The target is a peptidylprolyl isomerase from Hexamitinae: MPFPRNLARKAAKQPKAPTVVKTLIKASENTACPKPGQFVTVHYTGTLSTGQKFDSSRDRKEPFEFQVGVGQVIEGWDQEVLKMTIGERSKLIIPWQMAYGAEGMPPVIPARSNLTFDVELISVSDEQLQKHDHQHGEDCGCSH

The starting minibinder: SSYYFNYGGGPKIPPSWFKDFSEKTIEIFANSYMKRYKLEEKVSKEEMKEMVREMKEEALKSQ

All structures here are modelled, and every effect on binding is a prediction, not a measurement.

The first candidate has isoleucine in place of Trp17, in the binder's first helix. Benchmarked against its parent, the starting design, it ranks lower for predicted binding. The tryptophan lies against target residues Phe54, Tyr100, Met105, Val108 and Ile109, and hydrogen-bonds to the Phe54 backbone. The isoleucine variant cannot be placed reliably on the target, so its contacts are unknown. Isoleucine is probably too small to span this broad hydrophobic patch, and its side chain cannot donate a hydrogen bond. Trp17 stays.

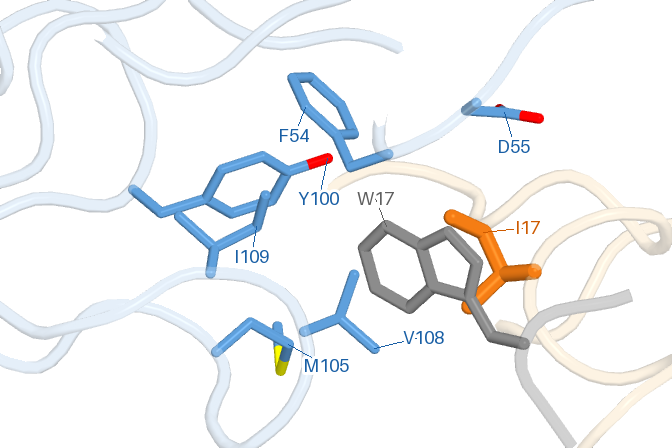
Isoleucine (orange) in place of binder Trp17 (gray), with target residues Phe54, Asp55, Tyr100, Met105, Val108 and Ile109 in blue. Dashes in these pictures mark polar contacts in a single prediction; some don't hold up in repeat predictions, and the text doesn't count them.

With arginine in place of Ile28, in the second helix, the binder is predicted to perform on par with the parent. Isoleucine rests on target Pro106, whereas arginine rests on the neighbouring Pro107. The aliphatic stretch of arginine may provide a similar nonpolar contact, trading one proline for another. The substitution is not carried forward.

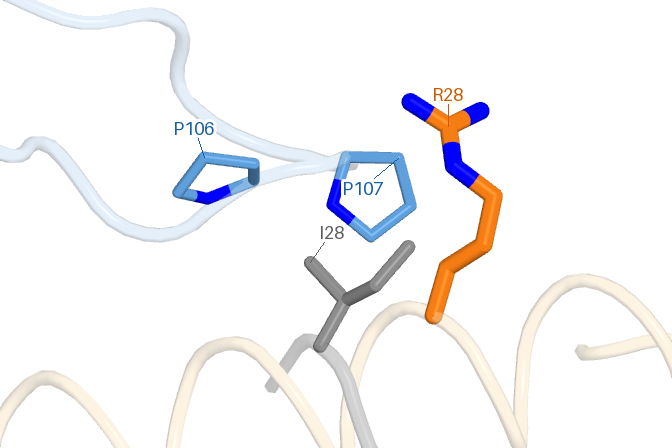
Arginine in place of binder Ile28, beside target Pro106 and Pro107.

Tyrosine in place of Phe29, the next residue of that helix, makes predicted binding weaker. The phenylalanine ring sits against target Met105 and Pro107, while the tyrosine variant has no dependable modelled position. The only chemical addition is a hydroxyl, which may be hard to accommodate against these nonpolar side chains. The parent keeps Phe29.

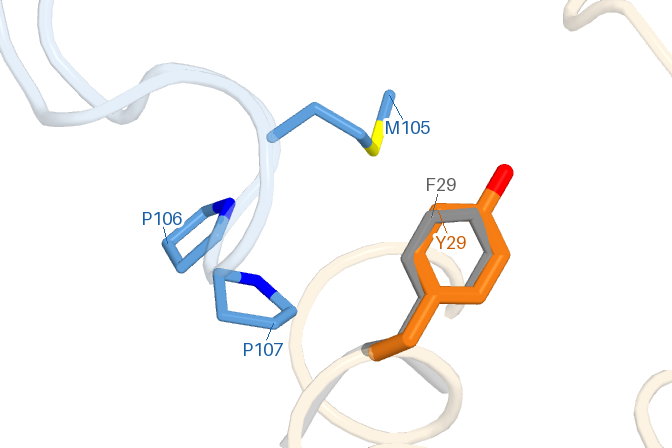
Tyrosine in place of binder Phe29, with target Met105, Pro106 and Pro107.

A candidate with leucine in place of the binder's Trp17 ranks below the parent for computed binding. Like the isoleucine variant, it gives no trustworthy arrangement of the complex. Two aliphatic replacements have now fallen short, which suggests that hydrophobicity alone is insufficient. The patch around target Phe54 and Tyr100 seems to suit the large, flat indole, its hydrogen-bonding NH, or both. Trp17 is retained.

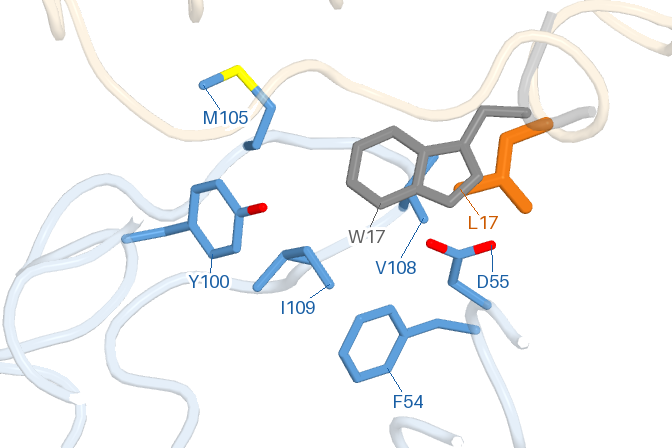
Leucine in place of binder Trp17, laid onto the parent's pose, among target Phe54, Asp55, Tyr100, Met105, Val108 and Ile109.

Against the target, the variant with isoleucine in place of binder Phe29 is expected to perform worse than the parent. Its placement is too uncertain to show what becomes of the contacts with target Met105 and Pro107. Isoleucine is nonpolar, but it is shorter than phenylalanine and branches near the backbone. Taken with the tyrosine result, this points to a preference for an aromatic ring without a polar tip, and Phe29 stays.

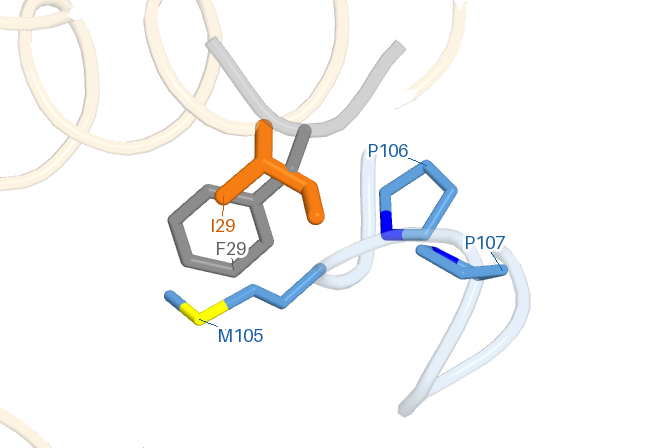
Isoleucine in place of binder Phe29, near target Met105, Pro106 and Pro107.

Asparagine in place of Tyr37, further along the binder's second helix, leaves predicted binding about the same. The tyrosine touches target Met105, and the tolerance of a small polar replacement hints that this contact matters little. That reading is tentative, because the way the variant sits on the target is unresolved. The parent is unchanged.

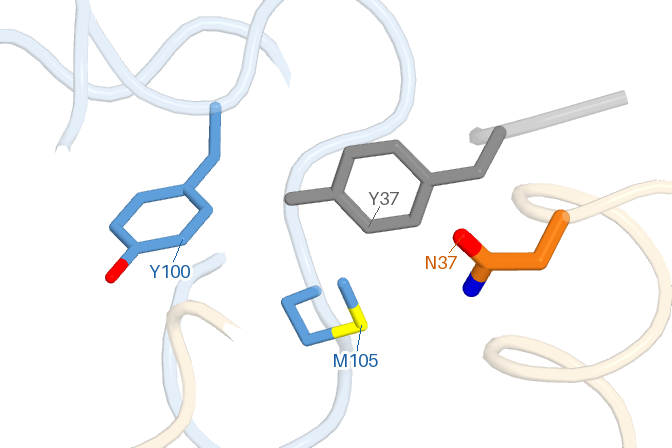
Asparagine in place of binder Tyr37, with target Tyr100 and Met105.

Compared with the parent, a candidate with glutamate in place of Ser1 ranks about equally for predicted binding. This is the binder's N-terminal loop residue, and neither side chain makes a lasting contact with the target. The added negative charge apparently finds no partner, and the substitution is set aside.

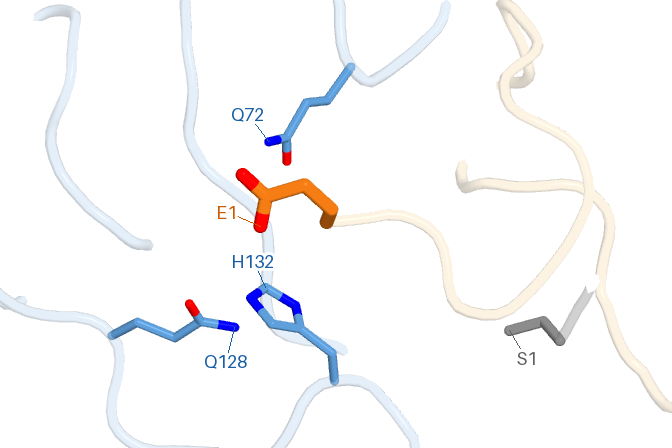
Glutamate in place of binder Ser1, with the parent laid onto the new pose and target Gln72, Gln128 and His132 drawn.

With methionine in place of Pro11, in the loop preceding the first helix, the binder performs better than the parent in the predictions. Proline contacts target Phe64 and Trp77, and its backbone hydrogen-bonds to target Tyr100. Methionine instead lies along target Gln72, Val73, Ile74 and Tyr100. The binder also shifts: its Ser2 gains a hydrogen bond to target Glu62, while its Trp17 loses the one to the target's Phe54 backbone. A long, flexible, nonpolar side chain plausibly fits the valine and isoleucine well, although removing proline's constraint on the loop may also contribute. This candidate becomes the parent.

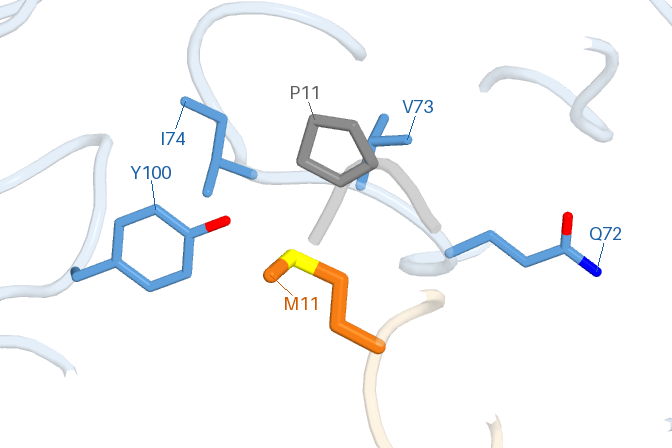
Methionine in place of binder Pro11, with the earlier binder laid onto the new pose, beside target Gln72, Val73, Ile74 and Tyr100.

Isoleucine in place of Lys12, the adjacent position in the binder's loop, makes modelled binding stronger. Both residues lie against target Phe64 and Gln72 and share a backbone-to-backbone hydrogen bond with Gln72. Lysine's hydrogen bond to the backbone of target Glu65 disappears, and the binder shifts again. A compact hydrophobic side chain may suit the Phe64 ring well enough to outweigh that loss, and its branching may favor an extended backbone for pairing with Gln72. Ile12 joins Met11 in the parent.

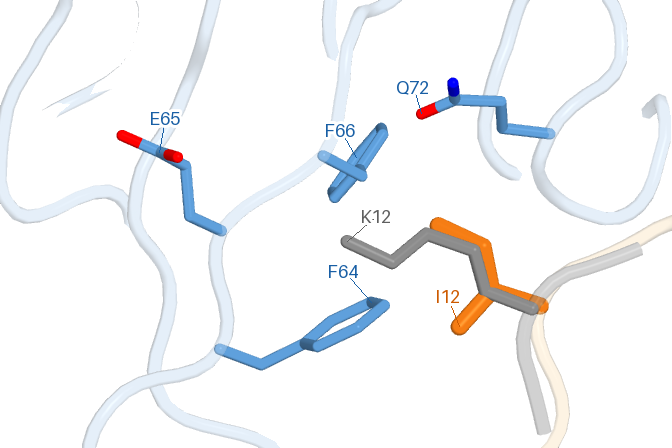
Isoleucine in place of binder Lys12, with target Phe64, Glu65, Phe66 and Gln72.

The next candidate has aspartate in place of Thr25, in the binder's second helix. Benchmarked against the parent, it ranks far higher for predicted binding. Threonine and aspartate both touch target Pro107, and no new hydrogen bond or salt bridge appears, so the contacts do not explain the large gain. An effect on helix stability or longer-range electrostatics is possible but speculative. Asp25 is carried forward with Met11 and Ile12.

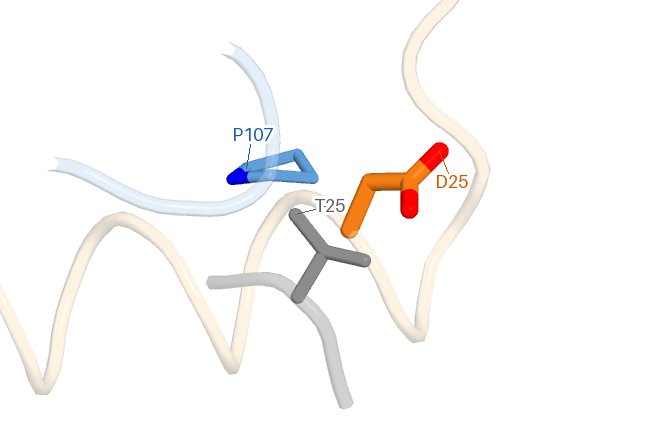
Aspartate in place of binder Thr25, next to target Pro107.

The variant with lysine in place of Arg36, also in the binder's second helix, is expected to perform on par with this new parent. Arginine hydrogen-bonds to the backbones of target Ala99 and Tyr100 and leans on Tyr100. Lysine keeps only the bond to the Tyr100 backbone, but both it and binder Tyr37 pick up contact with target Met105. Either long, cationic side chain can donate to a backbone carbonyl, and the new packing may offset what is lost. The parent keeps Arg36.

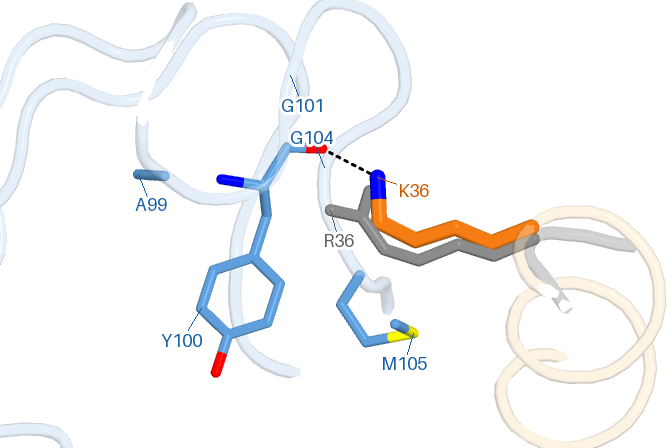
Lysine in place of binder Arg36, with target Ala99, Tyr100, Gly101, Gly104 and Met105.

Isoleucine in place of Glu54, in the binder's third helix, makes no appreciable difference to computed binding. Glutamate touches and hydrogen-bonds to target His136, whereas isoleucine has no persistent contact. The bond seems to add little, perhaps because water can satisfy both partners nearly as well. The substitution is not adopted.

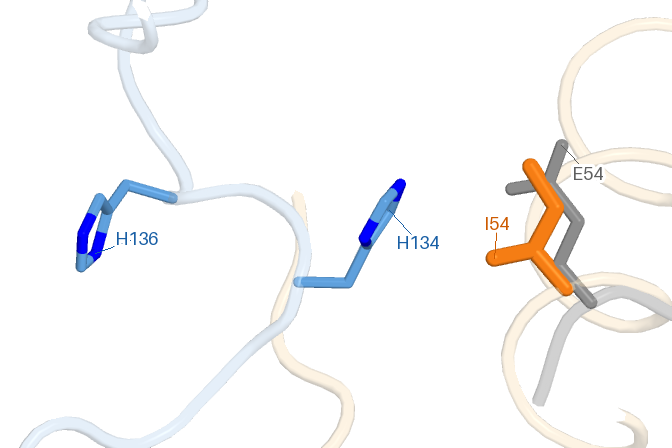
Isoleucine in place of binder Glu54, near target His134 and His136.

A candidate with glutamate in place of Tyr3, in the binder's N-terminal loop, ranks lower than the parent for predicted binding. Tyrosine lies against target His134, while glutamate contacts target Gln135 instead. An aromatic ring offers histidine a broad, flat surface, which a flexible, charged side chain probably cannot replace. Tyr3 stays.

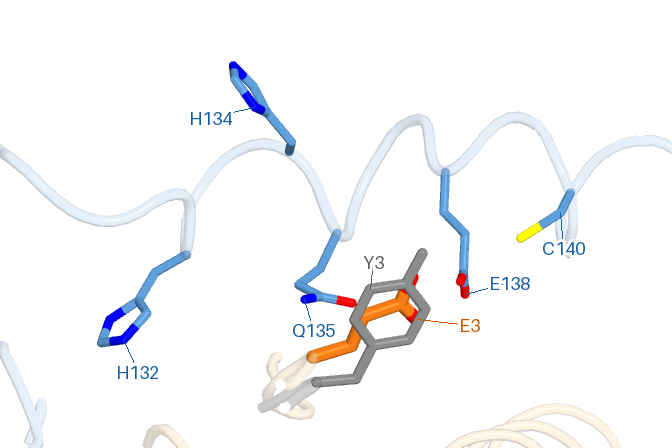
Glutamate in place of binder Tyr3, with target His132, His134, Gln135, Glu138 and Cys140.

With leucine in place of the neighbouring Tyr4, the binder is predicted to perform worse against the target than the parent does. Tyrosine sits against target Arg60 and Phe64 and hydrogen-bonds to Arg60. Leucine still touches Phe64 and reaches target His132, but it no longer engages Arg60, and binder Pro15 loses its contact with that arginine too. Tyrosine likely suits this site because it combines a ring for packing with a hydroxyl for the guanidinium group. It remains in the parent.

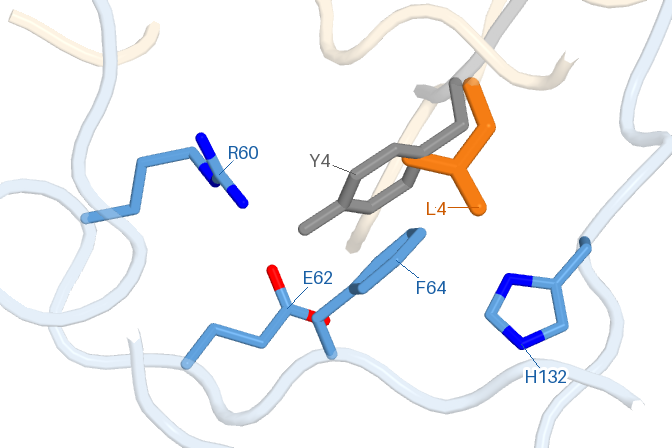
Leucine in place of binder Tyr4, among target Arg60, Glu62, Phe64 and His132.

Threonine in place of Tyr7, in the same binder loop, makes predicted binding weaker. Tyrosine rests on target Gly137, where the lack of a side chain leaves the backbone accessible to a flat ring. Threonine holds no stable contact, presumably because it is too short. Binder Arg36 gains a contact with target Met105, but this apparently does not compensate. Tyr7 is kept.

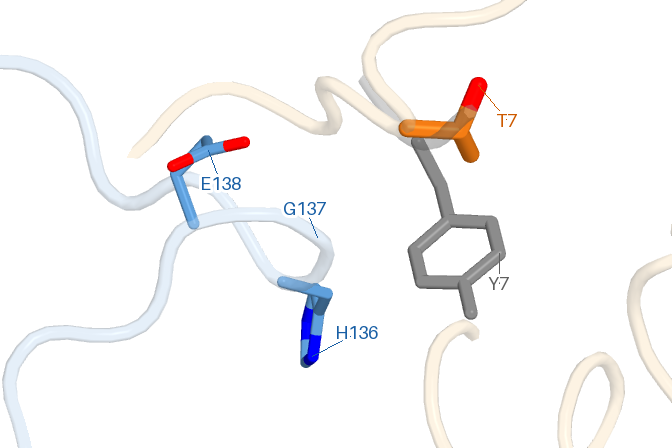
Threonine in place of binder Tyr7, beside target His136, Gly137 and Glu138.

Set against the parent, a candidate with arginine in place of Pro14, just before the binder's first helix, ranks far lower for predicted binding. Proline touches target Asp55. Arginine keeps that contact but also presses against target Arg60, bringing two positive charges together. The binder shifts, losing the hydrogen bonds from its Ser2 to target Glu62 and from its Tyr4 to target Arg60, while its Phe29 and Arg36 gain contacts with target Pro107 and Met105, respectively. Charge repulsion is a likely cause of the drop, possibly compounded by the loss of proline's rigidity. Pro14 stays.

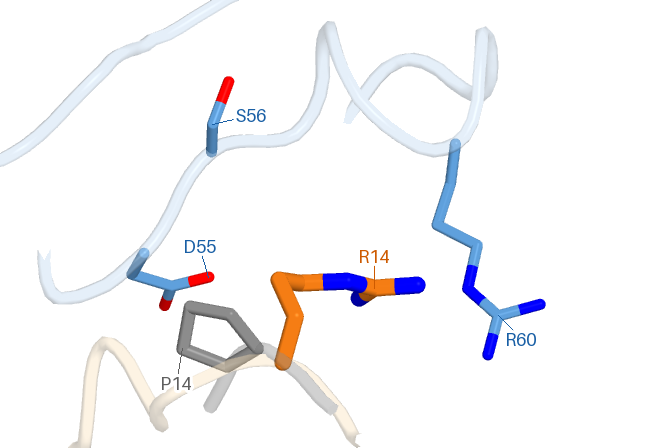
Arginine in place of binder Pro14, with the parent laid onto the new pose, near target Asp55, Ser56 and Arg60.

The best design overall has methionine in place of Pro11, isoleucine in place of Lys12 and aspartate in place of Thr25. It ranks far above the starting design for predicted binding, and its interface is modelled with confidence.

Its sequence: SSYYFNYGGGMIIPPSWFKDFSEKDIEIFANSYMKRYKLEEKVSKEEMKEMVREMKEEALKSQ

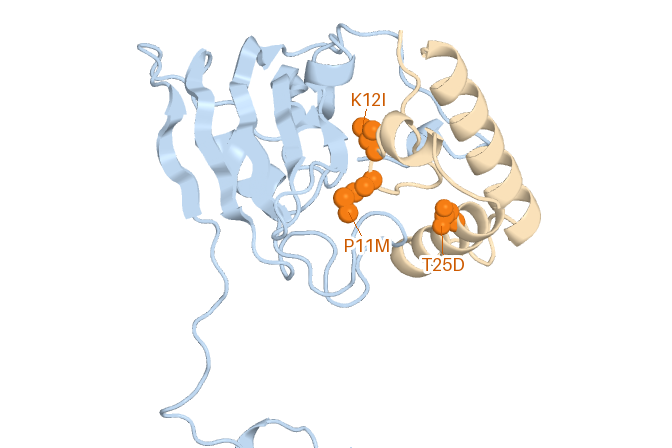
The whole final complex, with the target in pale blue, the binder in pale orange and the side chains that differ from the start as orange spheres.

For this target, the predictions favor a binder that covers the hydrophobic surface with well-matched aromatic side chains. In the final model, binder Trp17 spans target Phe54, Tyr100, Met105, Val108 and Ile109 and hydrogen-bonds to Asp55, while binder Phe29 meets target Met105. Aliphatic replacements are disfavored at both positions, as is an added hydroxyl at 29. Aspartate is strongly preferred to threonine at binder position 25, beside target Pro107, for reasons the contacts do not reveal.

Along the binder's N-terminal loop, the predictions favor nonpolar side chains at positions 11 and 12: methionine against target Gln72, Val73 and Ile74, and isoleucine against target Phe64, with its backbone paired to Gln72. They also favor keeping the tyrosines at 3, 4 and 7, which face target His134, Arg60 and Gly137, respectively, over the non-aromatic residues tried. Position 14 is best left as proline, avoiding a positive charge beside target Arg60 even though the acidic Asp55 is close by. Binder positions 1, 28, 36, 37 and 54 each tolerate the one substitution tried, so they appear to offer the most freedom for change.